# Nanobody mutations at an interface with a Pyrobaculum exosome protein

The target was an exosome protein from Pyrobaculum: MSCPVSLLYARAYIHATEDPDRVIRALKNIVTSRFTVRSARGHYGNLINIIEAKLEDCEALEALKSILARLDDVEFLLMVSGVEGSRLYAKFDKQQAYRGILKISHGDDVIYLEVRMRSLVVKDARNFLSTLREALKR

The starting nanobody was: QLQLVESGGGLVQAGGSMRLSCAASGTINNYVMGWHRQAPGKQRELVAKILQDTDYVDDSVKGRFTISRDNTKNTVYLQMNSLKVEDTAVYYCAARDVNDPDSQYWGQGTQVTVSS

Predicted starting complex, target first:
């Protein structure tokens, strides 16, 4: 019926005077998706652009698989520490992502990732993610 | 396919100002719009680019050139102040779809000549 993942959401902020092509590249190095861009005001009233990707159901699952396949063991353990219930929250270093490197970051200059798993199907999100990643290794 | 038409080029004295316009054939909301220039015998180089409310201006012209856009007119502008002879070039409008970053559309160019 539905895939065990309902949503994958990724976004990056593009700040004033920041090179937008670098941020777009960074985000595209994490997810392959159609992106939308919108403007918003930040905490201090400054204008920023927000580039977003939103994938649902099986497309979200495939994007999650792609990300998991690219993490070494250390980065995977750091990423799953962001599991809260049936949701995964992760932040990737924006500069490393631009270089094609997926590195978990706790800073402010990040690409935000949220993955929503279906709680009626996925009872143990960490185990689900581990099993999924091990299957990708072969 | 997005078509781009530049206008506003011409002859200007050093120290003067000029504004270039680039009219797009469709919506530019999800495009990184930009200006490049090519002087005789040199390679085309980036001048400035803009995505909605964020811009990036090359260090060589920072403080003198400003890029802006009007999404309702699907038009991008380059305001050039304090022009120097070395700014003489053909200026090209460029567009890159955020969803297809390996493809870039170009206008035909407009000549800017700065005389001393």
């Amino acid at each position: 019926m539905s895939c065990p993942v309902s949503l994958l959401y990724a976004r990056a902020y593009i700040h004033a005077t920041e090179d937008p092509d670098r941020v777009i590249r960074a985000l595209k190095n994490i997810v392959t998706s159609r992106f939308t861009v919108r403007s918003a005001r930040g905490h201090y009233g400054n204008l920023i652009n927000i580039i977003e990707a939103k994938l649902e159901d099986c497309e979200a699952l495939e994007a999650l698989k792609s990300i998991l396949a690219r993490l070494d063991d250390v980065e995977f353990l750091l990423m799953v520490s962001g599991v809260e219930g049936s949701r995964l929250y992760a932040k990737f270093d924006k500069q490393q992502a631009y270089r094609g490197i997926l590195k978990i970051s706790h800073g402010d200059d990040v690409i935000y990732l949220e993955v929503r798993m279906r709680s009626l199907v996925v009872k143990d999100a960490r185990n689900f993610l581990s099993t999924l990643r091990e299957a990708l290794k072969r | 396919q997005l078509q781009l038409v530049e206008s506003g080029g011409g002859l200007v004295q050093a120290g003067g100002s000029m504004r270039l316009s680039c009219a797009a054939s469709g919506t530019i909301n999800n495009y990184v719009m930009g200006w490049h220039r090519q002087a005789p015998g040199k390679q085309r180089e980036l001048v400035a680019k803009i995505l909605q409310d964020t811009d990036y201006v090359d260090d060589s012209v920072k403080g003198r050139f400003t890029i802006s856009r009007d999404n309702t007119k699907n038009t991008v502008y380059l305001q050039m102040n304090s022009l120097k002879v070395e700014d003489t070039a053909v200026y090209y409008c460029a567009a890159r779809d955020v969803n297809d970053p390996d493809s870039q559309y170009w206008g035909q160019g407009t000549q800017v000549t700065v005389s001393s």

All structures and binding effects described here were computed, and none were measured.

## Charged residues of CDR2

The first mutant carried D53S (each chain is numbered sequentially). Binder D53 had hydrogen-bonded to target S39, rested against S39 and L47, and bonded to N49 through its backbone. The mutant was predicted to lose affinity, so the starting design remained the template. Its binding geometry was uncertain, but serine may have been too short to preserve the side-chain contacts.

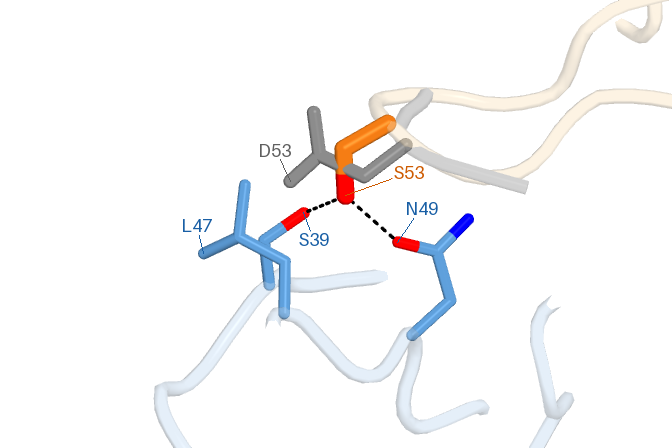
D53S near target S39, L47 and N49, with the old side chain gray, the new one orange and target residues blue. Here and below, any dashes link polar atoms that lie close in one sampled model; the discussion ignores those that don't recur across predictions.

K49Q removed a lysine that formed salt bridges with target D19 and D21. As a result, predicted affinity decreased. No reliable complex emerged, although neutral glutamine was presumably a poor substitute for a positive charge facing these carboxylates.

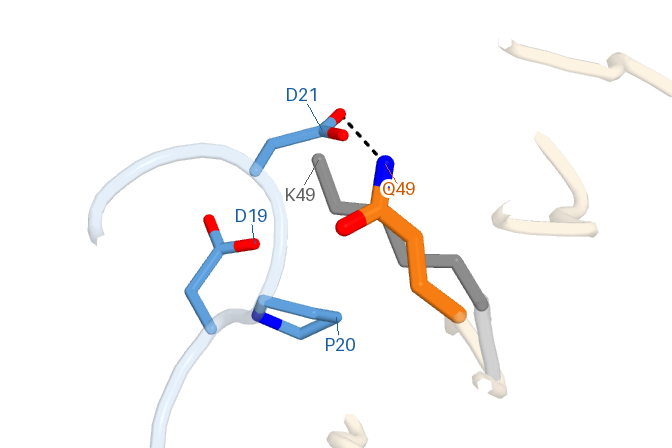
K49Q beside target D19, P20 and D21.

## Packing contacts of CDR3 and CDR2

V98W enlarged a CDR3 valine that lay against target I24 and V37 and made a backbone hydrogen bond to K28. Here the mutation lowered modelled binding. The mutant could not be placed with confidence; the indole was probably too bulky for this hydrophobic patch.

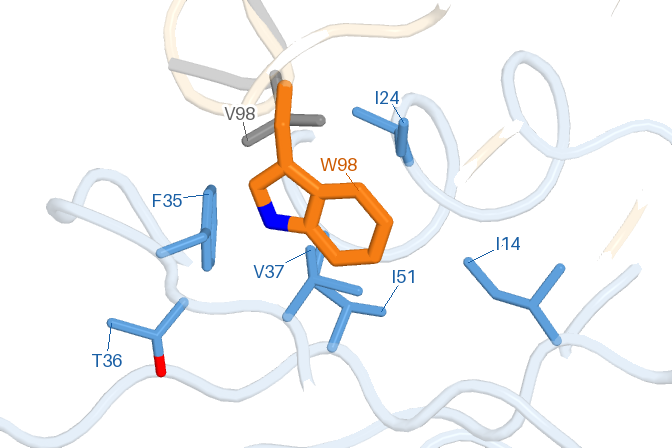
V98W laid onto the template's pose, with target residues including I24, F35 and V37.

In CDR2, Y56N replaced a tyrosine resting on target D19. Relative to the template, predicted affinity was lowered. The new contacts were unresolved, but asparagine plausibly lacked the ring's broad packing surface.

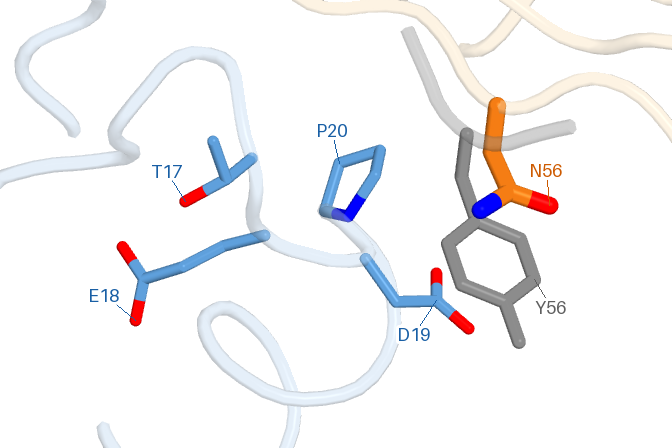
Y56N beside target T17, E18, D19 and P20.

N99I altered an asparagine that leaned on target R34 and hydrogen-bonded to the backbone of F35. This mutant was expected to lose affinity. Its placement was doubtful, leaving isoleucine's inability to form a side-chain hydrogen bond as a tentative explanation.

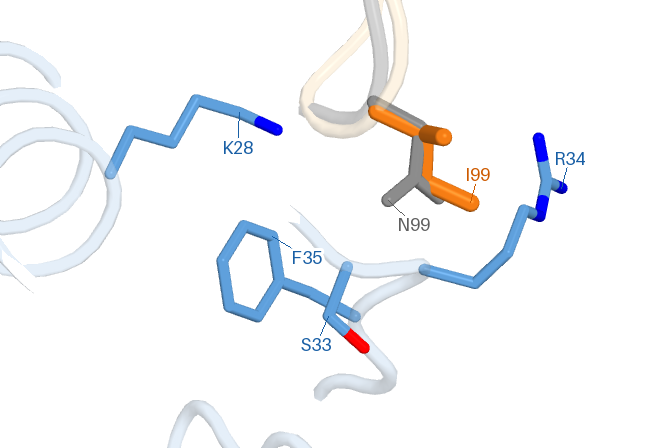
N99I laid onto the template's pose, with target K28, S33, R34 and F35.

Y56D exchanged the tyrosine against target D19 for aspartate. Computed affinity fell as a result, and the template was still the starting design. No dependable geometry was obtained. As with asparagine, loss of the ring probably mattered, perhaps compounded by repulsion from the acidic target loop.

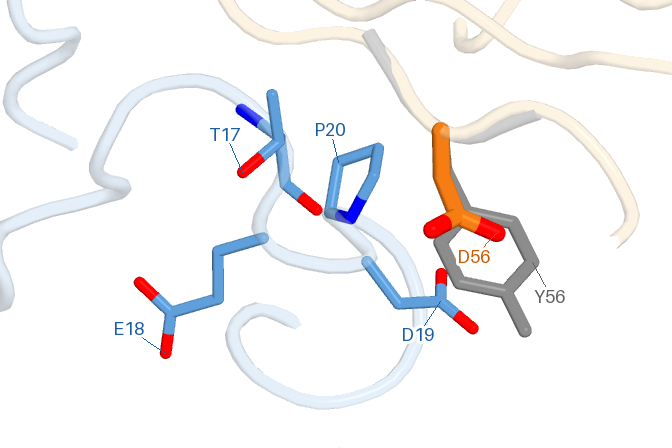
Y56D laid onto the template's pose, with target T17, E18, D19 and P20.

## The target's V37 strand and D21 helix

Q52L replaced a glutamine that contacted target V37 and N49 and hydrogen-bonded to the V37 backbone. Here the mutation raised predicted binding greatly, and the mutant became the template. Leucine lay against target V37, R38 and N49, while binder V32 gained packing with target P20, and binder K49 with D19 and P20. Better nonpolar packing apparently outweighed the loss of the glutamine's hydrogen bond and of those from the backbones of binder D53 and V98.

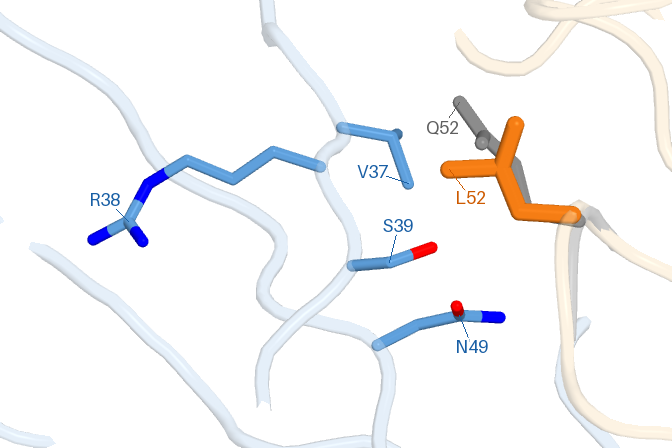
Q52L among target V37, R38, S39 and N49.

P101Q changed a CDR3 proline that rested on target K28. Relative to the template, modelled affinity was raised, and the mutation was kept. Glutamine retained that contact, reached target I24 and hydrogen-bonded to D21. This broader hold on the helix probably compensated for a lost salt bridge between binder D102 and target R25.

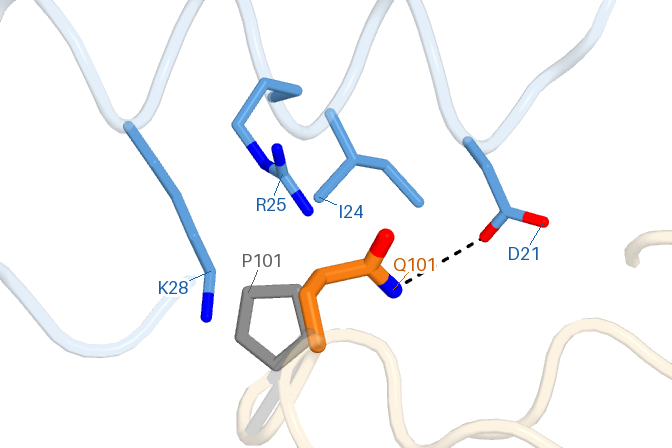
P101Q beside target D21, I24, R25 and K28.

L52F put an aromatic ring where leucine met target V37, R38 and N49. The mutant was predicted to lose much affinity and was set aside. No trustworthy arrangement was found. Hydrophobicity alone seemed insufficient, as the larger, flat ring may not have fitted against the strands.

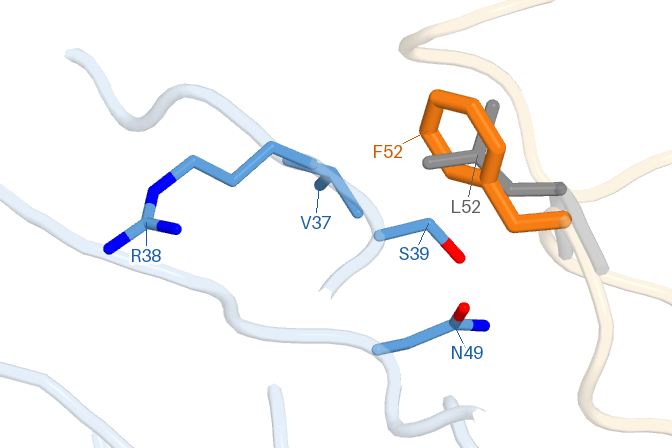
L52F among target V37, R38, S39 and N49.

## CDR2 along the target's strands

D55M replaced an aspartate that, in this template, only grazed target A16. Predicted affinity held about level, and the mutation was not retained. Methionine was equally peripheral, suggesting that neither side chain contributed much. Binder D53 lost its contacts with target S39 at no evident cost.

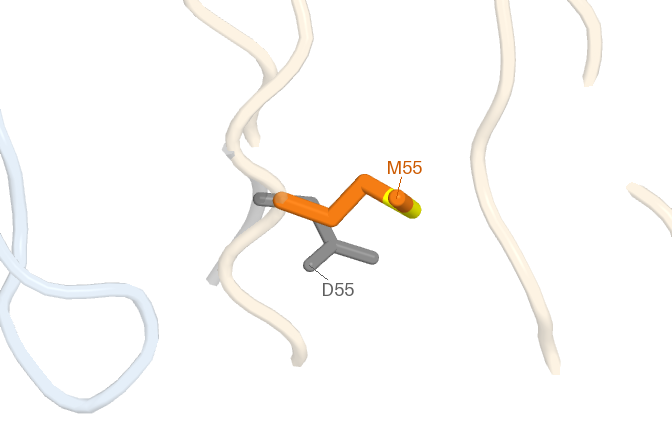
D55M, with no target residue close enough to be drawn.

T54V swapped a hydroxyl for a methyl group. The threonine had sat against target A16, L47, I48 and N49, hydrogen-bonding to N49. Here the mutation raised computed binding and entered the template. Valine kept the same neighbours without the hydrogen bond, suggesting that this largely nonpolar site preferred a nonpolar occupant. Binder L52 also gained contact with target S39, and binder Y56 with target P20, while binder D53 lost its hold on S39 and L47.

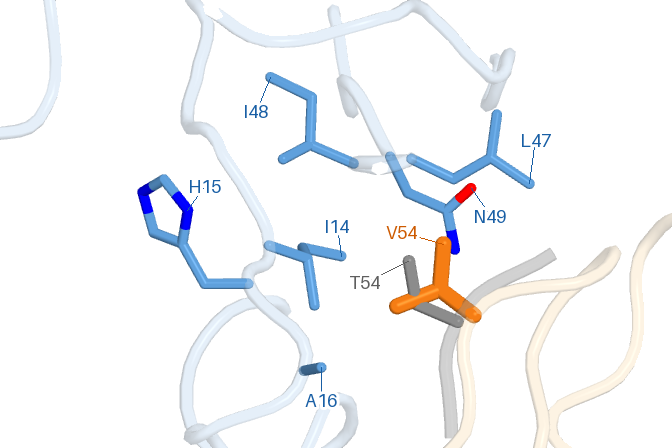
T54V with target residues including A16, L47, I48 and N49.

L52G removed the side chain that now spanned target V37, R38, S39 and N49. Relative to the template, predicted affinity was sharply lowered. Glycine merely brushed S39 and N49. In CDR3, V98 gained packing with target V37, and binder N99 traded packing with target F35 for a backbone hydrogen bond to K28. These shifts apparently could not replace the leucine's buried surface.

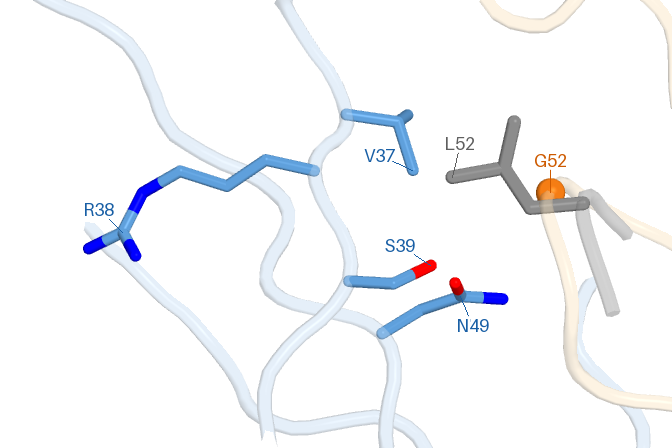
L52G among target V37, R38, S39 and N49.

D53S was then made in the current template, where the aspartate scarcely reached target S39 and L47. The mutant was predicted to keep about the same affinity and was not carried forward. Serine made similarly marginal contact. The earlier penalty had probably depended on interactions that the aspartate no longer made.

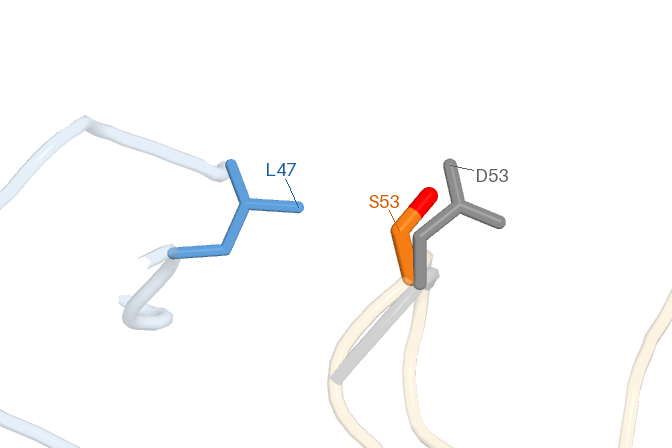
D53S beside target L47.

D55P introduced proline at the aspartate that skimmed target A16. As a result, modelled affinity increased, and this mutant became the template. Proline itself hardly met A16, but binder L51 gained packing with target N49 as binder L52 lost it, and binder D53 regained its hydrogen bond to target S39. Direct contact at position 55 did not explain the gain. Since methionine had been neutral, proline may have acted by restraining the loop's backbone.

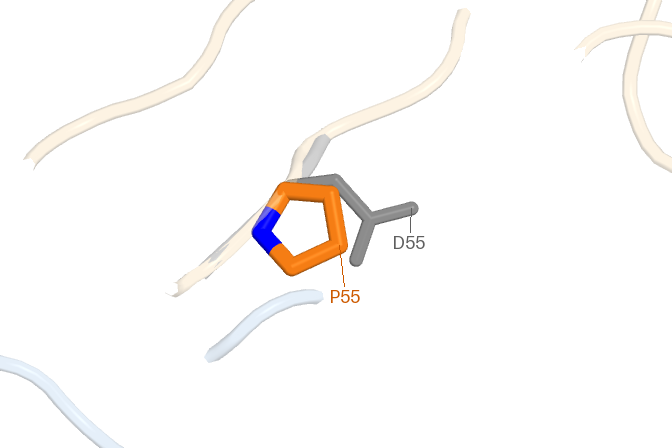
D55P, with no target residue near enough to be shown.

## CDR3 between helix and strand

V98E placed a carboxylate where valine contacted target I24 and V37. Here the mutation lowered predicted binding severely, and valine was retained. Glutamate kept contact with V37 but not I24, and binder D53 lost its bond to target S39. Together with the tryptophan result, this suggested a site suited to a compact, uncharged side chain.

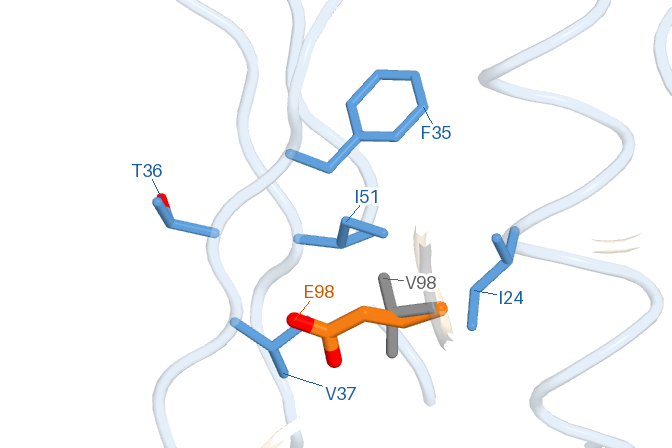
V98E with target I24, F35, T36, V37 and I51.

## What the target favored

The best design carried Q52L/T54V/D55P/P101Q, had a confidently modelled interface and was predicted to bind far better than the start: QLQLVESGGGLVQAGGSMRLSCAASGTINNYVMGWHRQAPGKQRELVAKILLDVPYVDDSVKGRFTISRDNTKNTVYLQMNSLKVEDTAVYYCAARDVNDQDSQYWGQGTQVTVSS

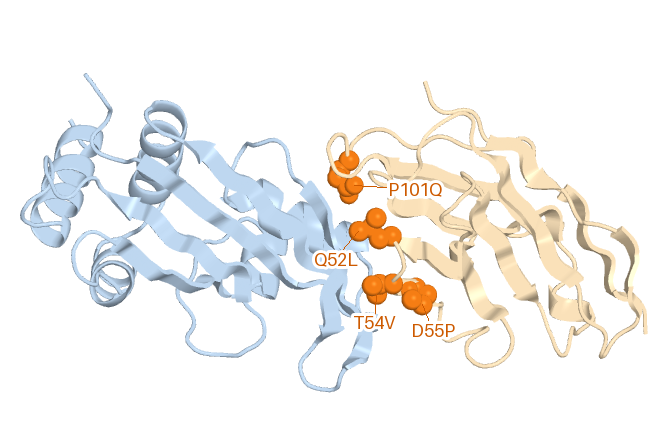
The final complex, with the target pale blue, the binder pale orange and the mutated side chains as orange spheres.

The predictions favored closely fitting aliphatic side chains on the binder: leucine at 52 against target V37 and R38, valine at 54 against A16 and L47 to N49, and valine at 98 against I24 and V37. Binder L51, never varied, also lay across target P20, V37 and N49.

Around the target's acidic D19 and D21, they favored lysine at binder position 49, tyrosine at 56 and glutamine at 101, alongside an untested salt bridge from binder R96. Asparagine at binder position 99 suited the target's F35 backbone. Proline was preferred at binder position 55, probably for loop shape, whereas aspartate at 53 seemed to matter only in some templates.

The predictions most strongly disfavored phenylalanine or glycine at binder position 52 and glutamate at 98. They also argued against tryptophan at 98, isoleucine at 99, neutralizing the lysine at 49 and replacing the ring at 56 with a small polar side chain.